Designing a minibinder against a bacterial lactoylglutathione lyase family enzyme

The target is a bacterial catechol 2,3-dioxygenase-like enzyme of the lactoylglutathione lyase family.

Target sequence: MIDHIGLTVADYARSRDFYARALEPLGYRMVMEVTLEETGGHYQGAGFGDRKPYFWIGSGGDGKAPTTPMHVAFVAQRRAAVDAFHAAALAAGARDNGAPGLRPEYHADYYGAFVIDPDGHNIEAVCHLPEDASR

Starting binder: SGGGEEEAEERARRKENVKIVLALRDVNLKRLKKVGISPQNRIWKMVEAAAERYKQAAKAGTFTQSSLASFLNELFDLLQEAKEEMRN

Here is the predicted structure of the unmutated complex.
Amino acid sequence: MIDHIGLTVADYARSRDFYARALEPLGYRMVMEVTLEETGGHYQGAGFGDRKPYFWIGSGGDGKAPTTPMHVAFVAQRRAAVDAFHAAALAAGARDNGAPGLRPEYHADYYGAFVIDPDGHNIEAVCHLPEDASR
Amino acid sequence: SGGGEEEAEERARRKENVKIVLALRDVNLKRLKKVGISPQNRIWKMVEAAAERYKQAAKAGTFTQSSLASFLNELFDLLQEAKEEMRN
């Protein structure tokens, strides 16, 4: 299992609000935040997870370039959570990159949705369970 | 002359990363104090030791995005351990 991921983002407030809304249907919440005020203007960041921060976003005062676009897939426990992720992400300003649905070219039960986040990352939610188990 | 600009930018980046590490240390120590952990407690000393390790990485130019995420997770774990210790 991946222990954690960290991204440098261009617009912290936008990305924080985006991920808080998009990941909430998957059972993730912001479990830690560090503000610019707390660090005297040197850093701000948010960690998302269910118990510990698995997914970090942040920005510093040092002008580091945002992370180059990449692909991240989050596990969803139900197909309905994939649908809710996609709707929430689009409502939070993501660009559509693949509506919720089966991807039989991967396997028979692969049910996924894809969006492009504020920094251009391809963010996916995927459920591997059969339809009856995933409702 | 181009080399001088890149060297100056790298030196500034290392200094800013040191500031970030120390600022995060201080945020975490303040949070430890708020939950009742004193400077004599091993968890406080572990936060200080972690910050020293990442400070040296920042000085050496080996503090990356992965270093930052690793440090933040270590600080999170230490704060959770402190909260658990104070609940007994």

Every structure and binding effect described here is computed rather than measured.

Should I prioritize F76W when choosing which binders to make? Prediction: no particular reason; binding is essentially unchanged. Phe76, in the binder's third helix, lies against the target's Val31, Met32, Lys52 and Pro53. Tryptophan trades Val31 for Arg51 and keeps the rest, suggesting that either aromatic ring suits this patch. The starting binder remains the parent sequence, on which candidates are built until one improves on it.

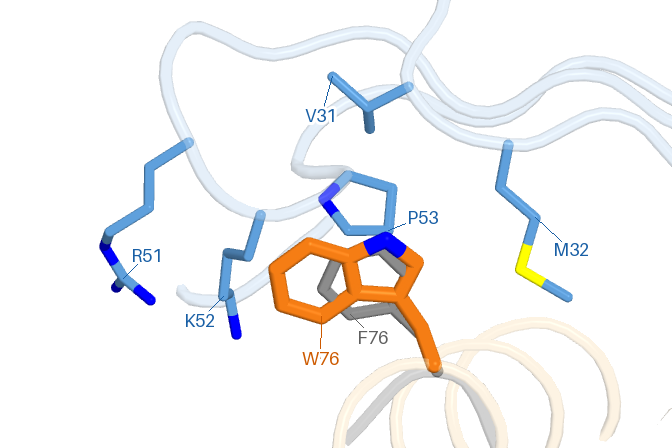
F76W beside target Val31, Met32, Arg51, Lys52 and Pro53, with the old side chain gray, the new one orange and target residues blue. In every panel, a dashed line is a polar contact in that particular model; the text goes by what most predictions agree on, which may be fewer bonds.

What does R13Q do to the binder's affinity? Prediction: nothing meaningful. Neither arginine nor glutamine holds a lasting target contact from this spot in the first helix, so the lost charge probably matters little.

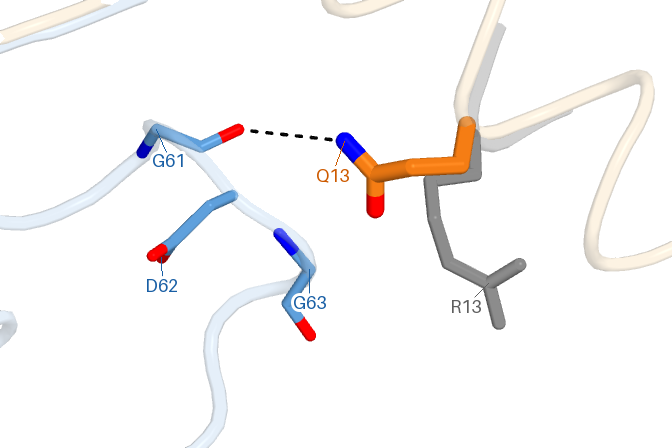
R13Q with target Gly61, Asp62 and Gly63.

Does the candidate with R31K, L72F and F76I retain less affinity than the parent sequence? Prediction: yes, far less. In the parent, binder Arg31 forms a salt bridge with target Glu38 and a hydrogen bond to the backbone of target Glu33, while binder Leu72 rests against the target's Tyr43 and Trp56. Lysine offers fewer hydrogen bond donors, phenylalanine adds bulk at 72, and isoleucine removes the ring at 76. The candidate cannot be placed reliably on the target, and any of these changes could be responsible.

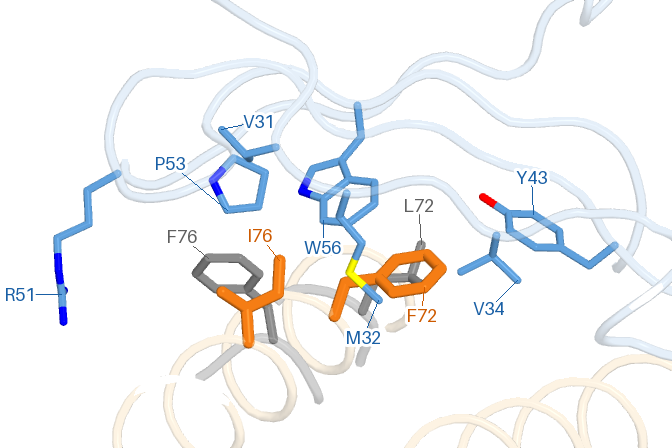
F76I and L72F with target Met32, Tyr43, Pro53 and Trp56.

Should I prioritize F63M with N73I? Prediction: no particular reason; binding stays about level. The binder's loop position 63 makes no lasting contact with either residue. Binder Asn73 hydrogen bonds to the target's His4 and Trp56, whereas isoleucine nestles against His4 and Pro53, and binder Asp77 gains a salt bridge to target Lys52. The new contacts may offset the lost bonds.

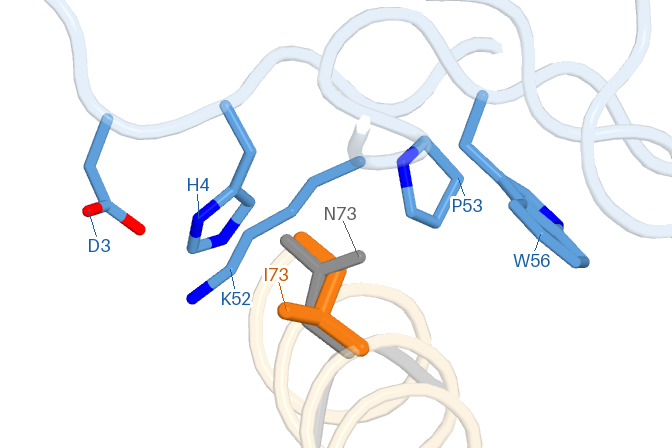
N73I with target His4, Lys52, Pro53 and Trp56.

What do A23G, L24R and A69I do to affinity? Prediction: they lower it sharply, leaving no dependable binding mode. In the parent, binder Ala23 touches target Thr39, binder Leu24 sits against the target's Val34 and Tyr43, and binder Ala69 grazes the target's His4 and Trp56. Glycine may loosen the first helix, arginine brings charge to a hydrophobic contact, and isoleucine needs more room, but their effects cannot be separated.

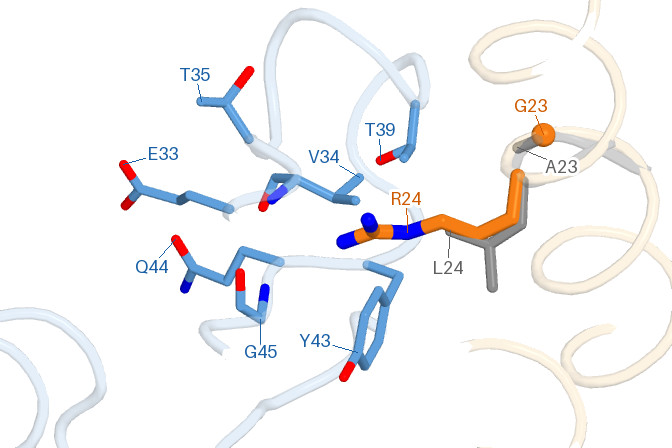
L24R and A23G laid onto the parent's pose, with target Val34, Thr39 and Tyr43.

Does the V27L and F76N candidate retain less affinity than the parent sequence? Prediction: yes, it retains less. Binder Val27 leans on target Glu38, and leucine also reaches target Val34. Asparagine at 76 keeps the target's Met32 and Pro53 but loses Val31 and Lys52. The missing ring is a plausible cause, though V27L may contribute.

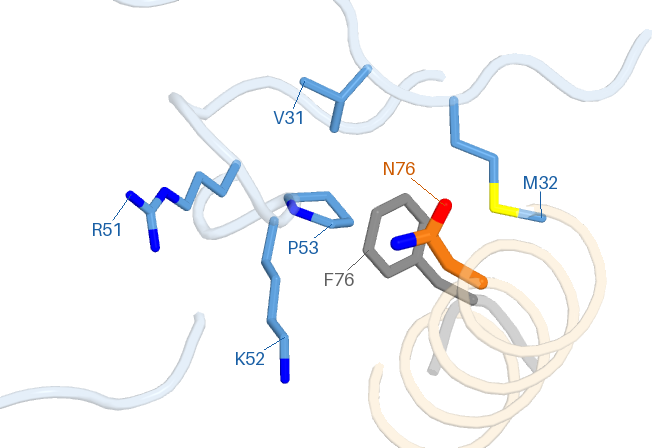
F76N with target Val31, Met32, Lys52 and Pro53.

Should I prioritize F76Q? Prediction: no, deprioritize it; binding falls. Like asparagine, glutamine touches only the target's Met32 and Pro53, and a new salt bridge from binder Asp77 to target Lys52 does not make up the difference. This lone mutation suggests that a polar amide covers the patch less well than an aromatic ring.

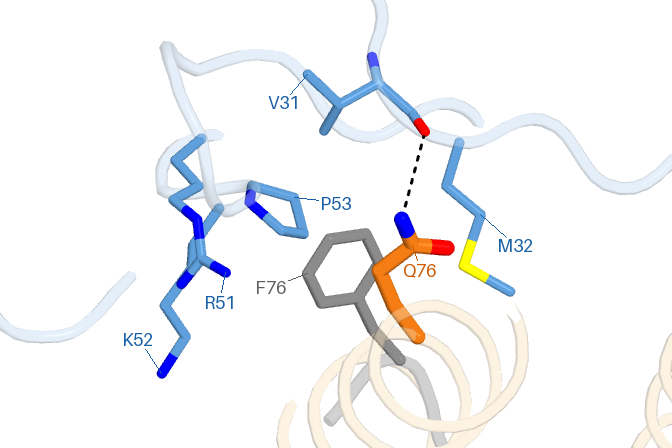
F76Q with target Val31, Met32, Lys52 and Pro53.

What do E16H, R31H and F76W do to affinity? Prediction: they lower it greatly. Binder Glu16, in the first helix, hydrogen bonds to target His42; histidine bonds to the backbone of target Gly60 instead. Binder His31 merely brushes target Glu38, losing arginine's salt bridge and backbone bond. Trp76 sits as it did when tested alone without harm, which points to the histidines.

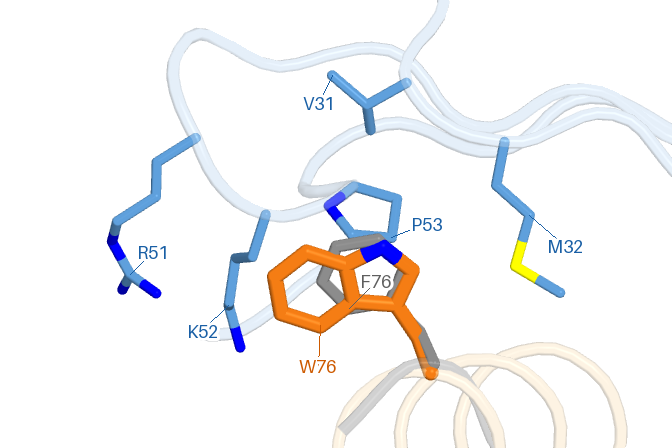
F76W with target Met32, Arg51, Lys52 and Pro53.

Does the E16A, R31L and L72E candidate retain less affinity than the parent sequence? Prediction: yes, much less. Binder Ala16 cannot hydrogen bond to target His42, and binder Leu31 only grazes target Met32. Binder Glu72 stays against the target's Tyr43 and Trp56 and bonds to Tyr43, but burying a charge among rings is probably costly. Added contacts from the third helix to the target's His4 and Trp56 do not compensate, and no single mutation can be blamed.

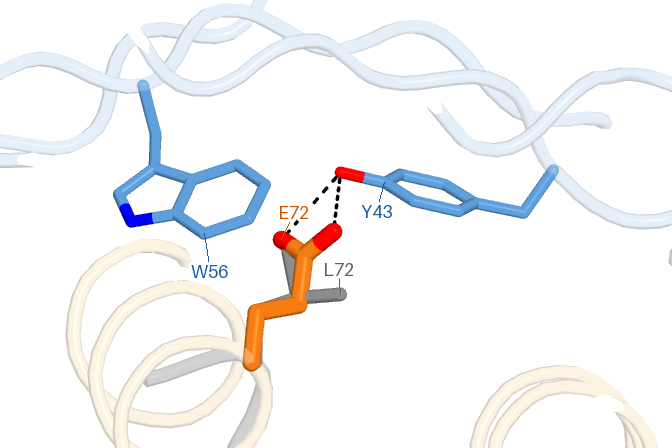
L72E with target Tyr43 and Trp56.

Should I prioritize A69T? Prediction: yes, prioritize it; binding rises. Where alanine in the third helix hardly reaches the target's His4 and Trp56, threonine fits against both and against Gly6. A modestly larger side chain appears to fill spare room over the target's strands. This candidate becomes the parent sequence.

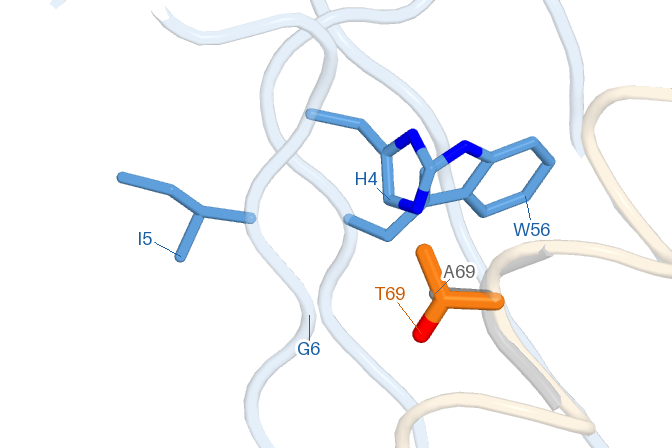
A69T with target His4, Ile5, Gly6 and Trp56.

What does R87A do to affinity? Prediction: nothing meaningful; it holds steady. The position is in the binder's tail, and neither residue engages the target.

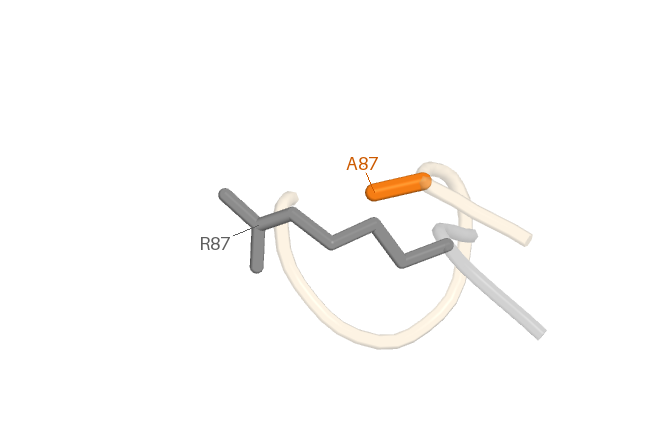
R87A, with no target residue close enough to draw.

Does the A23N and N73V candidate retain less affinity than the parent sequence? Prediction: yes, far less, and its placement becomes uncertain. Asparagine may crowd target Thr39, which binder Ala23 touches, while valine cannot make binder Asn73's hydrogen bonds to the target's His4 and Trp56. The earlier tolerance of isoleucine at 73 casts some suspicion on A23N, without isolating it.

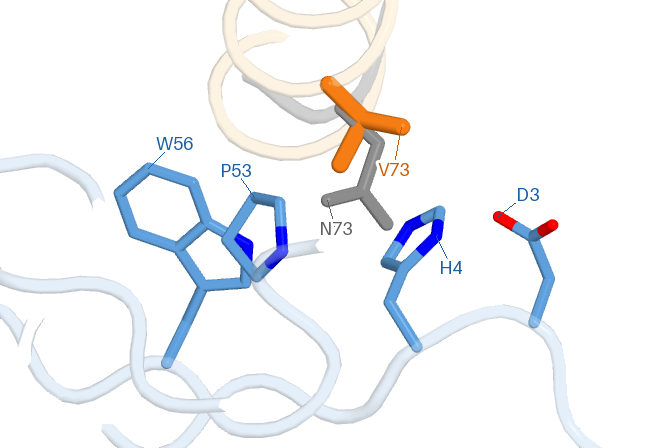
N73V with target Asp3, His4, Pro53 and Trp56.

Should I prioritize S66E, S70D and F76W together? Prediction: yes; binding rises. Position 66, in the third helix, has no lasting contact before or after. Binder Ser70 only skims target His4, whereas aspartate hydrogen bonds to it, and Trp76 again trades the target's Val31 for Arg51. Since F76W alone was neutral earlier, the new bond is an attractive but unproven explanation. All three mutations join the parent sequence.

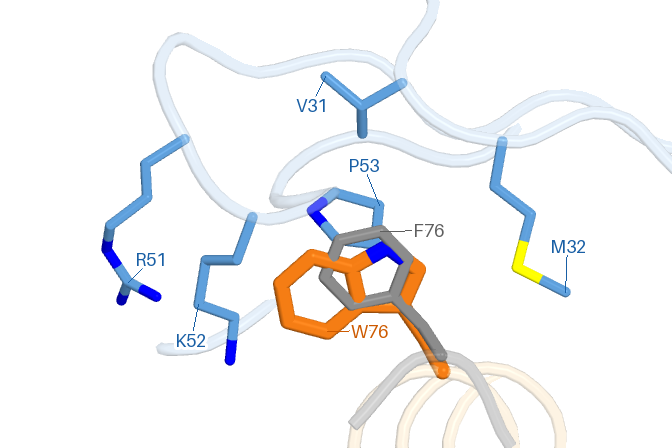
F76W with target Met32, Arg51, Lys52 and Pro53.

What do R13Q and N73S do to affinity? Prediction: nothing meaningful. Binder Gln13 now touches target Lys64. In this parent, binder Asn73 rests on target His4 without bonding to it, and serine adds a hydrogen bond there. The extra contacts bring no clear gain, so neither mutation is carried forward from this candidate.

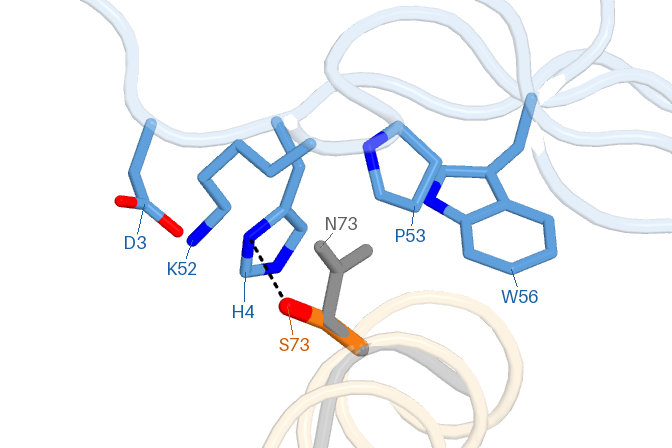
N73S with target Asp3, His4, Pro53 and Trp56.

Does the V27K, Q65K and N73H candidate retain less affinity than the parent sequence? Prediction: yes, far less, with no trustworthy bound arrangement. Binder Gln65, in the third helix, hydrogen bonds to the target's Thr8, Thr67 and Gly6 backbone, a network lysine is unlikely to reproduce. Lysine at 27 replaces a compact contact with target Glu38 and might compete with binder Arg31, while histidine at 73 might crowd target His4. Any of these could matter.

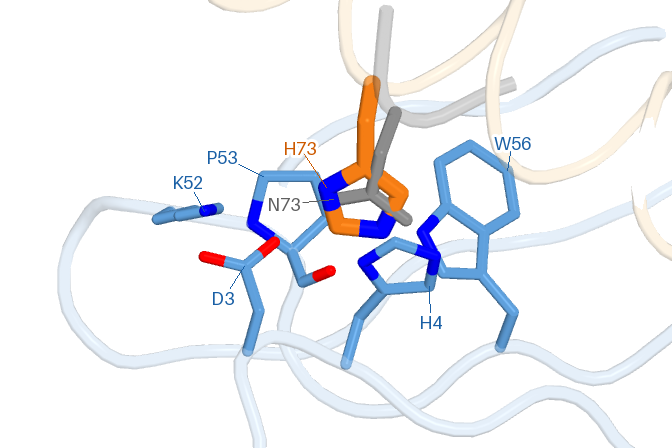
N73H with target Asp3, His4, Pro53 and Trp56.

Should I prioritize N28A with N73S? Prediction: yes, prioritize it; binding rises. Binder Ser73 again adds a hydrogen bond to target His4, while position 28 has no lasting contact with either residue. Because N73S brought no gain alongside R13Q, contacts alone do not explain the result. Alanine may steady the first helix, but it is never tested alone. Both mutations enter the parent sequence.

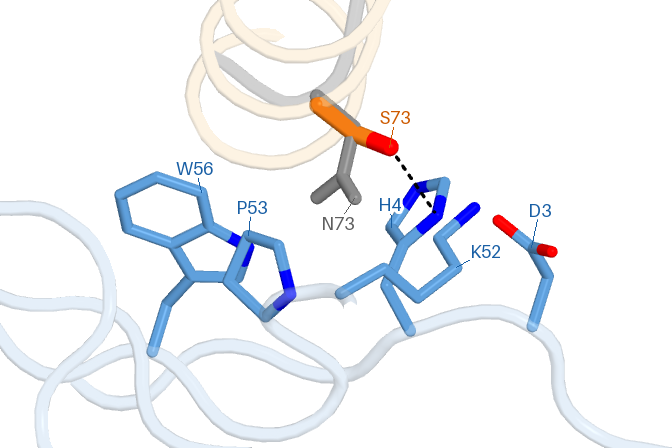
N73S with target Asp3, His4, Pro53 and Trp56.

What does I20M do to affinity? Prediction: it stays about the same. In the first helix, methionine lies against the target's His42 and Tyr43 just as isoleucine does, and binder Ala23 also comes to touch His42. Either hydrophobic side chain seems adequate, and the parent keeps Ile20.

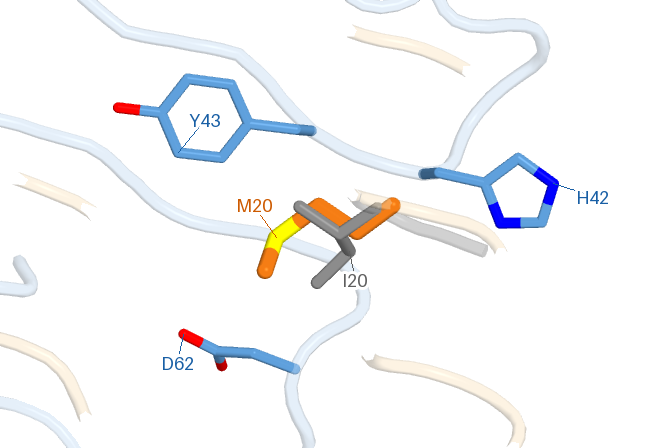
I20M with target His42, Tyr43 and Asp62.

The best design overall carries N28A, S66E, A69T, S70D, N73S and F76W. It is predicted to bind far better than the starting binder, with a confidently modelled interface.

Final binder: SGGGEEEAEERARRKENVKIVLALRDVALKRLKKVGISPQNRIWKMVEAAAERYKQAAKAGTFTQESLTDFLSELWDLLQEAKEEMRN

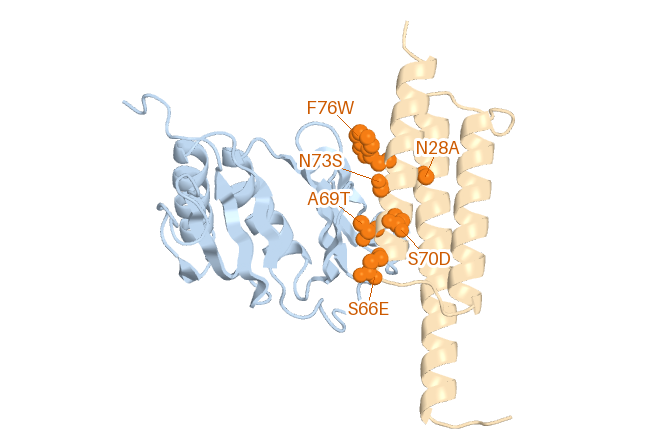
The whole final complex, with the target pale blue, the binder pale orange and side chains that differ from the start as orange spheres.

The predictions favor a binder that covers the target's Val34, His42, Tyr43 and Trp56 with hydrophobic side chains: isoleucine or methionine at 20, and leucine at 24, 68 and 72. They favor an aromatic ring at 76 over the target's Met32, Lys52 and Pro53, and threonine at 69 against its His4, Gly6 and Trp56. Around this core, the best design uses Glu16 to bond with target His42, Arg31 with target Glu38 and the Glu33 backbone, Gln65 with target Thr8, and Asp70 and Ser73 with target His4. It keeps compact Ala23 and Val27 against the target's helix at Thr39 and Glu38.

The predictions argue against polar amides at binder position 76. They also discourage replacing Arg31, Ala23 or Gln65 and putting charge at 24 or 72, although that evidence comes only from combined mutations. Binder positions 13 and 87 appear to offer little, and an added contact does not always raise predicted affinity.